Nanobody substitutions at the surface of a CheW-like domain

An isoleucine on a strand, offering both a greasy side chain and a backbone open to hydrogen bonding, marked the site on the target, a CheW-like domain-containing protein from Deinococcus. All structures and binding effects here were computed judgments of a predicted interface, not measurements.

Target sequence: MTRLERRAARLAAPLDAQRPPVNALLLRVAGEEYAAPLAQLLEILPANLTALPRTAPHVAGLQVVRGELLGVLRADVLLTGRAHPPPRPGRVLVTAAGAGTCGLLVDDATDLVWVDDQLQPAPFHSPGVSGLTAAGLAVLDLHRLLHALPAPWRPAP

Starting nanobody: QVQLQESGGGLVQAGGSLRLSCAASGQTSGLNMTGWFRQAPGKEREFVALIFLSDGSKYYADSVQGRFTISRDNAETTVYLQMNSLKPEDTAVYYCAARLRGEDPPDGAFAYWGQGTQVTVSS

A model of the two together, with the target as the first chain:
């Protein structure tokens, strides 16, 4: 279906069937912008982490959420392969991870945007990137970003 | 299983104010975000404001930044949109939308929508 046909279908549909005009949260990680689908976000938290000793570079630490421990991973390491100095204060995105939840530490969450469902392939394999918008904005899949990681913590229920 | 009802719309002169309410009922204990959207005749629905209920983070469309304020009343599961300095361009049907924590709706971020309330700003 072409973009014109999709737009025409949206305008002809009953109001309760129309897609929302935003579907993604614009993030900043290590100086770059990414979009995370709102549908994959359970919540956003200000970062309040307890560091874990002797853990993998992608592990940011633990955060207490409603009396439960949330394991939190570094988005900069997962996306770029390198740790960067985190800005203060960071944000933690909470998403589903297997039977529980996991947090993802990002530098900031700055805006809400609409991301089209037709993405261009990323030029290199990048775990957790679904593709690029026409403007070159990388769109994340938070579940895939977390999929291949060993977790030294327990997911929250 | 969550129902949303907007109220507070009406006719107002340019420069005036209105306060919209979105009352949630049903199984509301897991609400994680609530937003306001609007649609003028013949135009696509546009984003107005959103609040994440877990930390109170608020996001606004550029067109309303500094004029509109989203807030909530924790005692009543009601989310408000205070609209100040209204302009004729703000004329639209305003909808509230919400999502429960733990939901993964197939069409996007919002599973529940209200029926809308009309706001008309005359010049």
């Amino acid at each position: 279906m072409t973009r014109l046909e999709r737009r025409a279908a949206r305008l002809a549909a009953p109001l309760d069937a129309q897609r929302p005009p935003v579907n993604a949260l614009l993030l900043r990680v290590a100086g770059e912008e990414y979009a995370a689908p709102l549908a994959q976000l359970l919540e956003i938290l200000p970062a309040n982490l307890t560091a874990l000793p002797r853990t993998a570079p992608h592990v940011a630490g633990l955060q207490v959420v409603r009396g439960e421990l949330l394991g939190v991973l570094r988005a900069d390491v997962l996306l770029t392969g390198r740790a960067h100095p985190p800005p203060r204060p960071g944000r933690v995105l909470v998403t589903a991870a297997g039977a529980g939840t996991c947090g993802l530490l990002v530098d900031d969450a700055t805006d809400l945007v609409w991301v089209d469902d037709q993405l261009q392939p990323a030029p290199f394999h990048s775990p957790g990137v679904s593709g690029l918008t026409a403007a070159g904005l990388a769109v994340l899949d938070l579940h895939r970003l977390l999929h291949a990681l060993p977790a030294p913590w327990r997911p929250a229920p | 299983q969550v129902q949303l009802q907007e109220s507070g719309g009406g006719l107002v002169q340019a420069g005036g104010s209105l306060r919209l309410s979105c009352a949630a009922s049903g199984q509301t204990s897991g609400l994680n975000m609530t937003g306001w959207f609007r649609q003028a005749p013949g135009k696509e629905r546009e984003f107005v404001a959103l609040i994440f209920l877990s930390d109170g983070s608020k996001y606004y469309a550029d067109s309303v930044q500094g004029r509109f304020t989203i807030s909530r009343d924790n005692a009543e599961t009601t989310v408000y949109l205070q609209m100040n300095s209204l302009k004729p361009e703000d004329t639209a049907v305003y909808y509230c939308a919400a999502r429960l924590r733990g939901e993964d709706p197939p069409d996007g971020a919002f599973a529940y929508w209200g029926q809308g309330t009309q706001v008309t700003v005359s010049s």

Numbering is sequential along each chain and follows no antibody scheme. The binder's three recognition loops, CDR1 to CDR3, lay along the target from Leu38 to that isoleucine, Ile44, while its framework covered target Pro20 to Val22. Each mutant was made from the best binder so far, called the template, which stayed in place unless bettered.

In the model, Ser54Asp+Arg101Leu made the binder far less sticky. Ser54 in CDR2 had hydrogen-bonded to the target's Ile44 backbone and touched its Glu43, which might repel an aspartate. Leucine removed a CDR3 positive charge near target Arg66, but no reliable complex emerged to separate the effects.

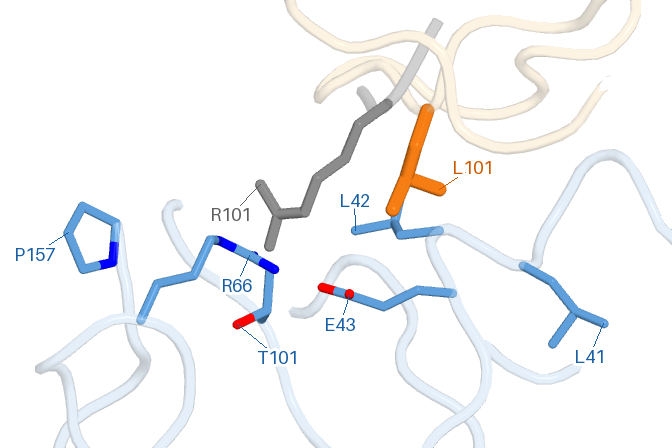
Arg101Leu overlaid on the template's pose near target Leu42, Glu43 and Arg66, with the old side chain gray, the new orange and target residues blue. Dashes in these pictures mark polar contacts in a single prediction; the discussion ignores those that don't recur across predictions.

The prediction for Ser54Arg+Gly108Asp was impaired binding. Arginine brought bulk beside target Glu43, and aspartate replaced a CDR3 glycine that had grazed target Ala39. The binder's placement was uncertain, leaving the cause open.

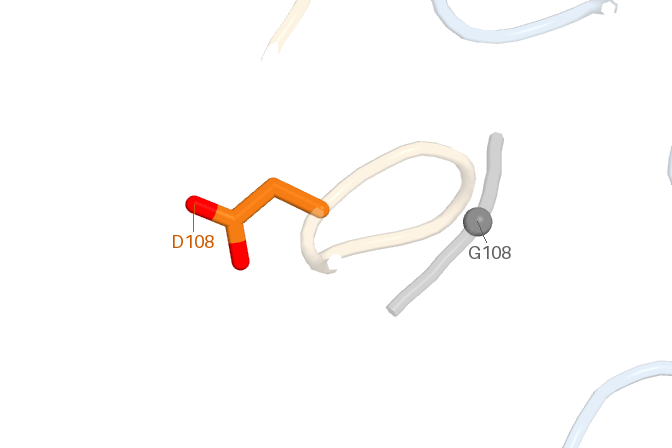
Gly108Asp overlaid on the template's pose, with no target residue near enough to draw.

With Met33Tyr+Thr34Val, the binder was expected to bind far more avidly, and it became the template. In CDR1, Tyr33 rested against target Leu38, which methionine had only brushed, while position 34 made no lasting contact either way. Binder Asn32 also gained a hydrogen bond to the target's Leu41 backbone. A ring covering a leucine is a plausible explanation, though valine may have helped indirectly.

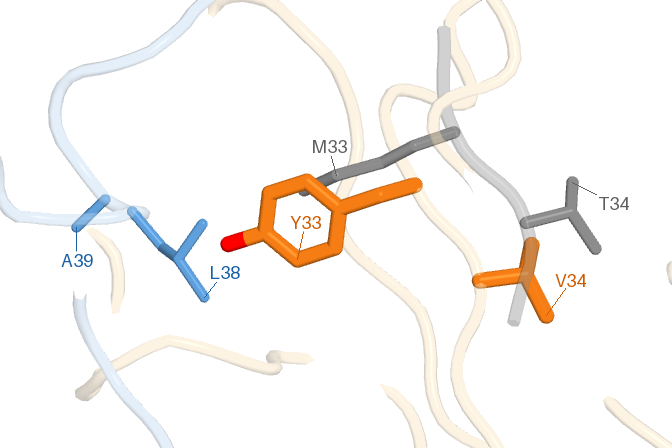
Met33Tyr+Thr34Val beside target Leu38 and Ala39.

Carrying Tyr59Ala+Gly102Leu+Ala109Thr, the binder was predicted to bind far worse and could not be placed reliably. Tyr59 in CDR2 had covered target Leu25 and Ala109 through Leu112, hydrogen-bonding to that strand's backbone. Alanine could not fill this role, although the CDR3 substitutions near target Leu42 and Asn23 may also have hurt.

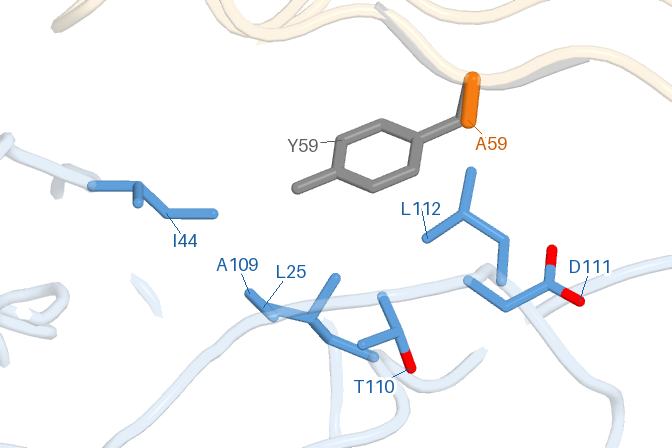
Tyr59Ala overlaid on the template's pose near target Leu25, Ile44 and Leu112.

Ser54Gly+Asp55Thr+Arg101Gln left the modelled binder about as sticky as before and was not kept. Binder Gly54 lost contact, but Thr55 and Ser57 took over hydrogen bonding to the target's Ile44 backbone, perhaps compensating. Binder Gln101 still touched target Leu42.

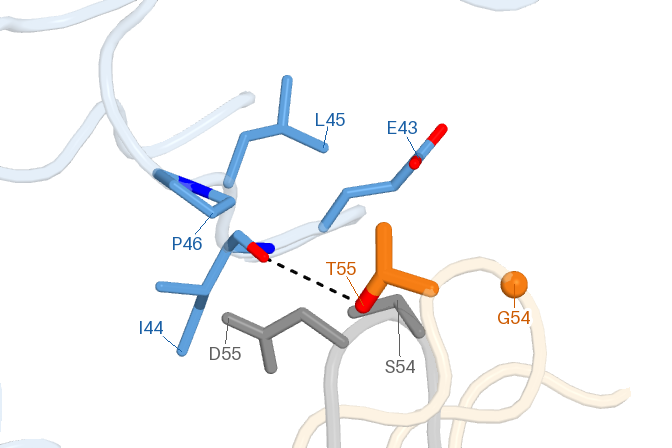
Ser54Gly+Asp55Thr beside target Glu43 through Pro46.

For Ser54Asn+Arg99Ser, the model reported greatly impaired binding and no dependable complex. Arg99 in CDR3 had hydrogen-bonded to the backbone of target Ala39 and Leu41. Serine was probably too short to do so, though its effect was not isolated.

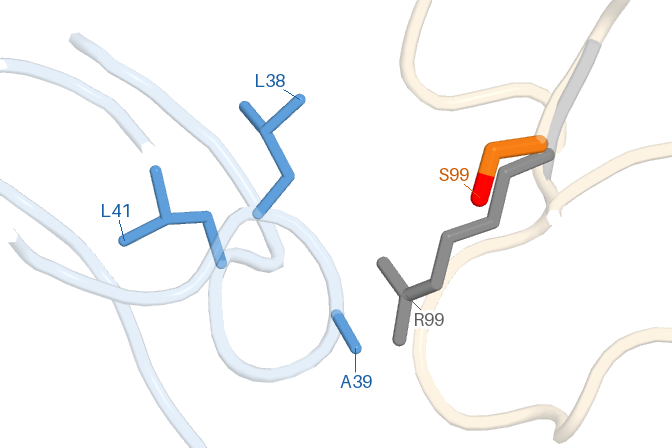
Arg99Ser overlaid on the template's pose near target Leu38, Ala39 and Leu41.

The Phe52Ile+Ser54His mutant was expected to bind far less avidly, and its position was unresolved. Phe52 in CDR2 had spanned target Leu38 and Ile44. Isoleucine may have covered less of that hydrophobic patch, or histidine may have crowded the neighboring strand.

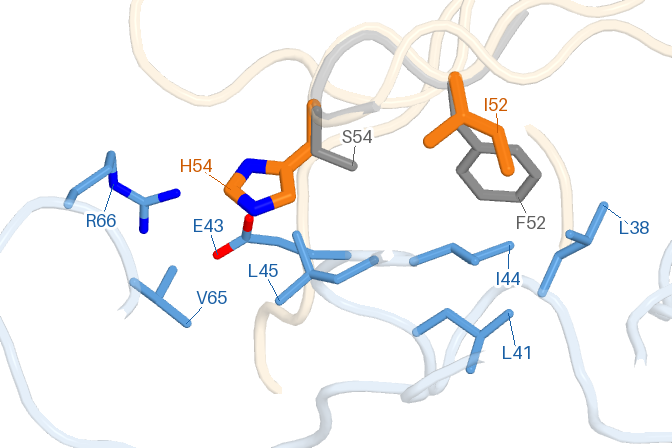
Phe52Ile+Ser54His overlaid on the template's pose near target Leu38, Glu43 and Ile44.

Bearing Tyr33Ile+Asp55Glu, the binder bound far worse in the model and shifted position. Its Ile33 lost the tyrosine's contact with target Leu38, again suggesting that the ring mattered. Its Glu55 hydrogen-bonded through the backbone to target Glu43, but no longer touched target Ile44 or Pro46.

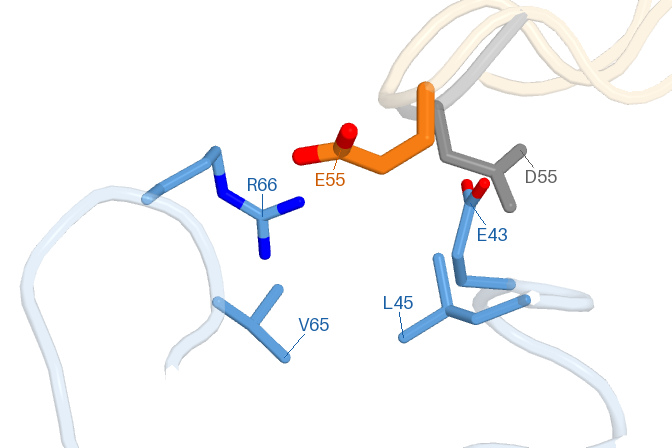
Asp55Glu near target Glu43, Leu45 and Arg66, with the template overlaid on the new pose.

Asn32Ala+Tyr33Met+Asp55Ser rendered the binder far less sticky in the prediction. Binder Ala32 lost hydrogen bonds to the backbone of target Leu41 and Leu42, and the restored methionine only skimmed target Leu38. Binder Ser55 bonded to the target's Ile44 backbone in place of Ser54, so the loosened CDR1 seemed the likelier cause.

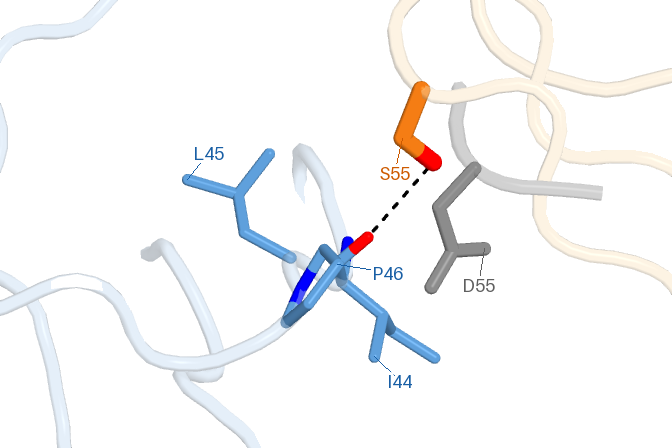
Asp55Ser beside target Ile44, Leu45 and Pro46.

The computed result for Asn32Val+Ala109Pro was improved binding, and this mutant became the template. Binder Val32 traded asparagine's hydrogen bonds for packing against target Leu42. In CDR3, Pro109 kept alanine's contact with target Asn23 and added target Pro20, Leu38 and Ala39. Broader nonpolar contact may have outweighed the lost bonds, helped by a new salt bridge from binder Arg101 to target Glu43.

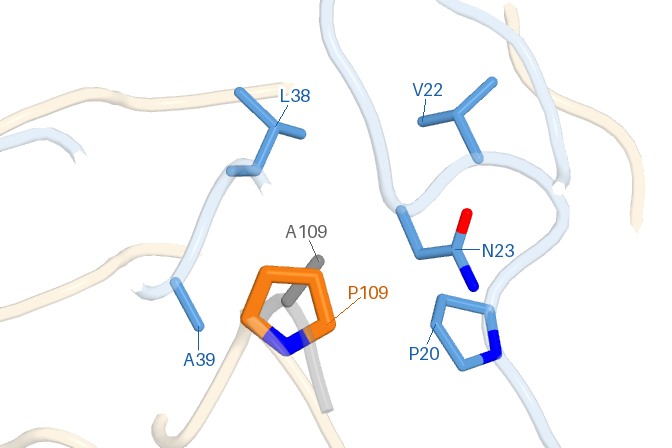
Ala109Pro among target Pro20, Asn23, Leu38 and Ala39.

With Tyr33Pro+Ser54Asp+Arg99Lys, binding was expected to be far less avid, and no trustworthy complex formed. The mutant lost the ring on target Leu38 and put an acid near target Glu43. Lysine also probably could not match arginine's hydrogen bonds to the backbone of target Leu38, Ala39 and Leu41.

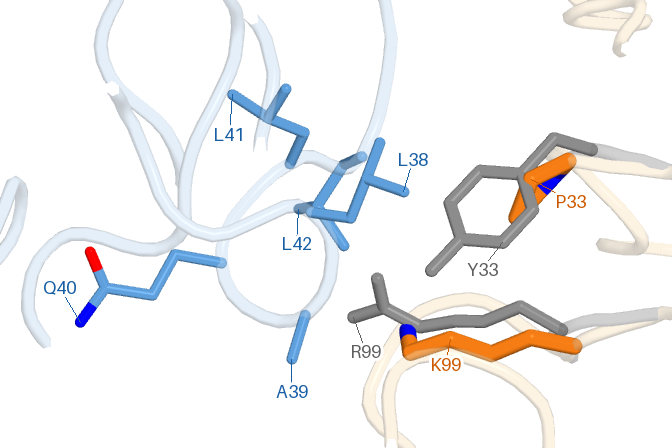
Tyr33Pro+Arg99Lys overlaid on the template's pose near target Leu38 through Leu42.

Carrying Val32Ala+Phe52Tyr, the binder was predicted to bind far worse, with no settled placement. Alanine shortened the side chain against target Leu42, while tyrosine added a hydroxyl where phenylalanine had met target Leu38, Leu41 and Ile44. Either could have spoiled hydrophobic packing.

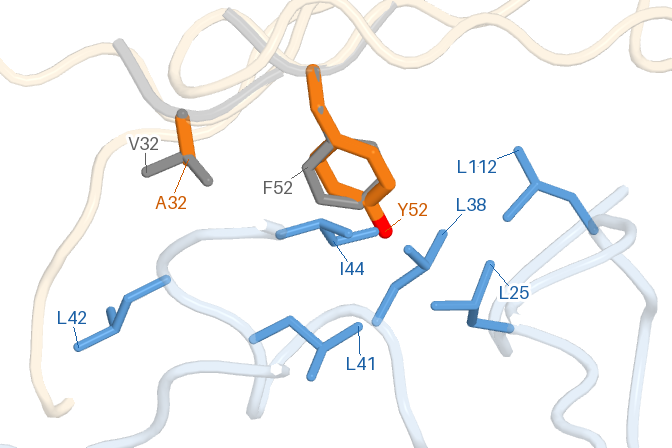
Val32Ala+Phe52Tyr overlaid on the template's pose near target Leu38, Leu41, Leu42 and Ile44.

Phe52Ile+Tyr59His+Arg101Tyr made the modelled binder far less sticky. Of their predecessors' partners, binder Ile52 kept only target Ile44, and binder His59 only target Leu112. Binder Tyr101 lay against target Leu42, Glu43 and Arg66 but gave up the salt bridge. The shrunken CDR2 footprint offered a likely explanation.

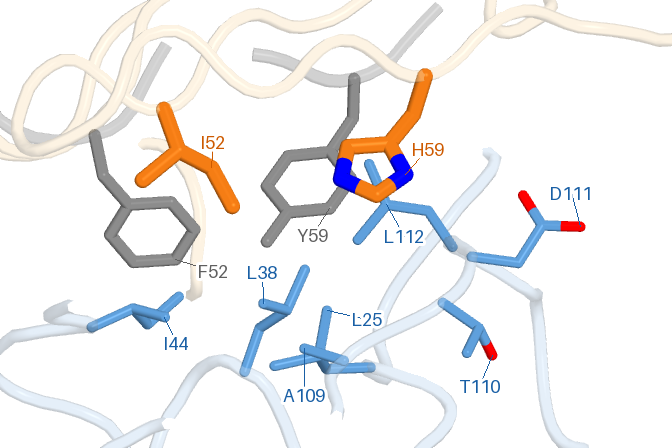
Phe52Ile+Tyr59His near target Leu25, Leu38, Ile44 and Leu112.

The prediction for Phe52Leu+Tyr59Ile+Pro109Leu was severely impaired binding, without a credible complex. Both rings and the proline had made broad contacts, so hydrophobic character alone apparently could not replace their combined shapes.

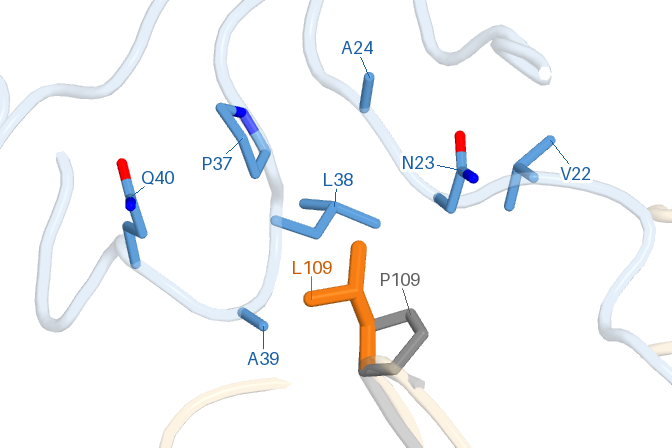
Pro109Leu overlaid on the template's pose near target Asn23, Leu38 and Ala39.

The Pro109Leu+Phe110Tyr mutant was expected to bind much less avidly. Both CDR3 positions lost target Pro20, and the tyrosine only grazed target Val22 and Leu38, where phenylalanine had packed. Framework contacts with target Leu15 and Val22 were also lost, suggesting that the extra bulk or hydroxyl disturbed the wider fit.

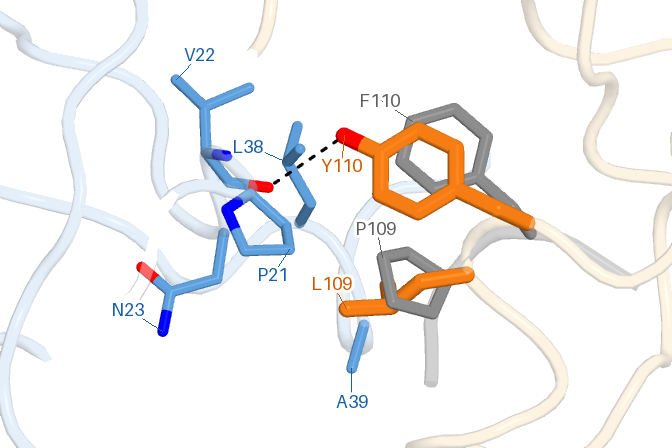
Pro109Leu+Phe110Tyr near target Val22, Asn23 and Leu38, with the template overlaid on the new pose.

Bearing Phe52Glu+Phe110Leu, the binder bound far worse in the model, which could not position it with confidence. Glutamate put a charge at the hydrophobic patch around target Leu41 and Ile44, and leucine removed the ring against target Pro20, Val22 and Leu38. Both were plausible costs.

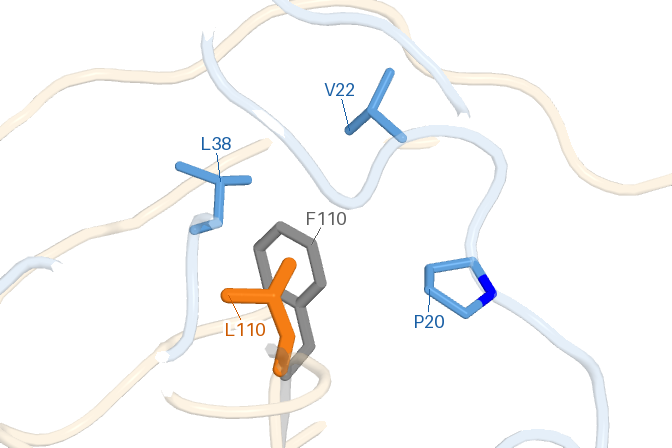
Phe110Leu overlaid on the template's pose near target Pro20, Val22 and Leu38.

Asp55Ser+Ser57Thr+Glu103Leu rendered the binder stickier in the prediction and was kept. Binder positions 55 and 57 gave up their links to target Arg91, and both hydrogen-bonded to the target's Ile44 backbone. Binder Ser55 also bonded to target Glu43, while binder Ser54 switched to target Arg66. Small hydroxyl side chains seemed to suit this strand, although CDR3 position 103, without lasting contact before or after, may have contributed indirectly.

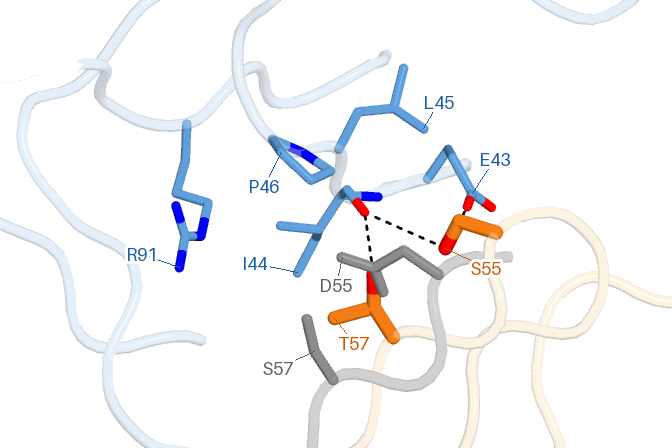
Asp55Ser+Ser57Thr beside target Glu43, Ile44 and Arg91.

That mutant was the best overall, with far better predicted binding than the start. It carried Asn32Val+Met33Tyr+Thr34Val+Asp55Ser+Ser57Thr+Glu103Leu+Ala109Pro.

Final nanobody: QVQLQESGGGLVQAGGSLRLSCAASGQTSGLVYVGWFRQAPGKEREFVALIFLSSGTKYYADSVQGRFTISRDNAETTVYLQMNSLKPEDTAVYYCAARLRGLDPPDGPFAYWGQGTQVTVSS

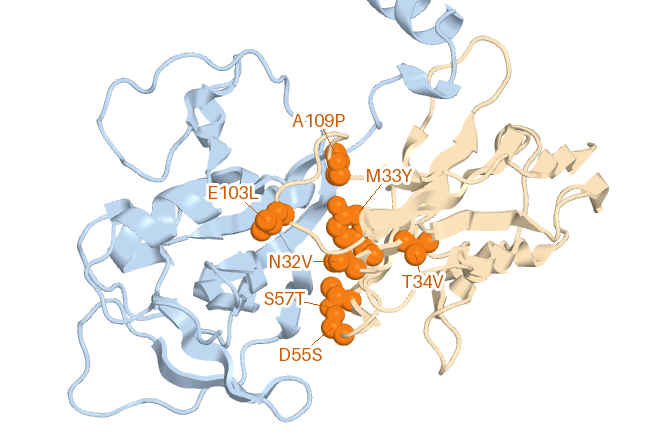
The final complex, with the target pale blue, the binder pale orange and side chains that differ from the start as orange spheres.

The predictions favored a binder that closely covered the target's hydrophobic surface: Val32 on target Leu42, Tyr33 on target Leu38, Phe52 on target Leu41 and Ile44, Tyr59 across target Leu25 and Leu112, and Pro109 with Phe110 around target Pro20 and Leu38. They also favored hydrogen bonds to the target's backbone, from the binder's long Arg99 and small Ser55 and Thr57. Framework contacts, including salt bridges from binder Glu44 to target Arg7 and Arg10, were never tested by substitution.

Because substitutions always came in groups, each preference remained an inference. On that footing, the predictions argued against removing the binder's aromatic rings at 33, 52, 59 or 110, adding polarity at 52 or 110, shortening Arg99, swapping Pro109 for leucine, or putting a larger or charged side chain at 54.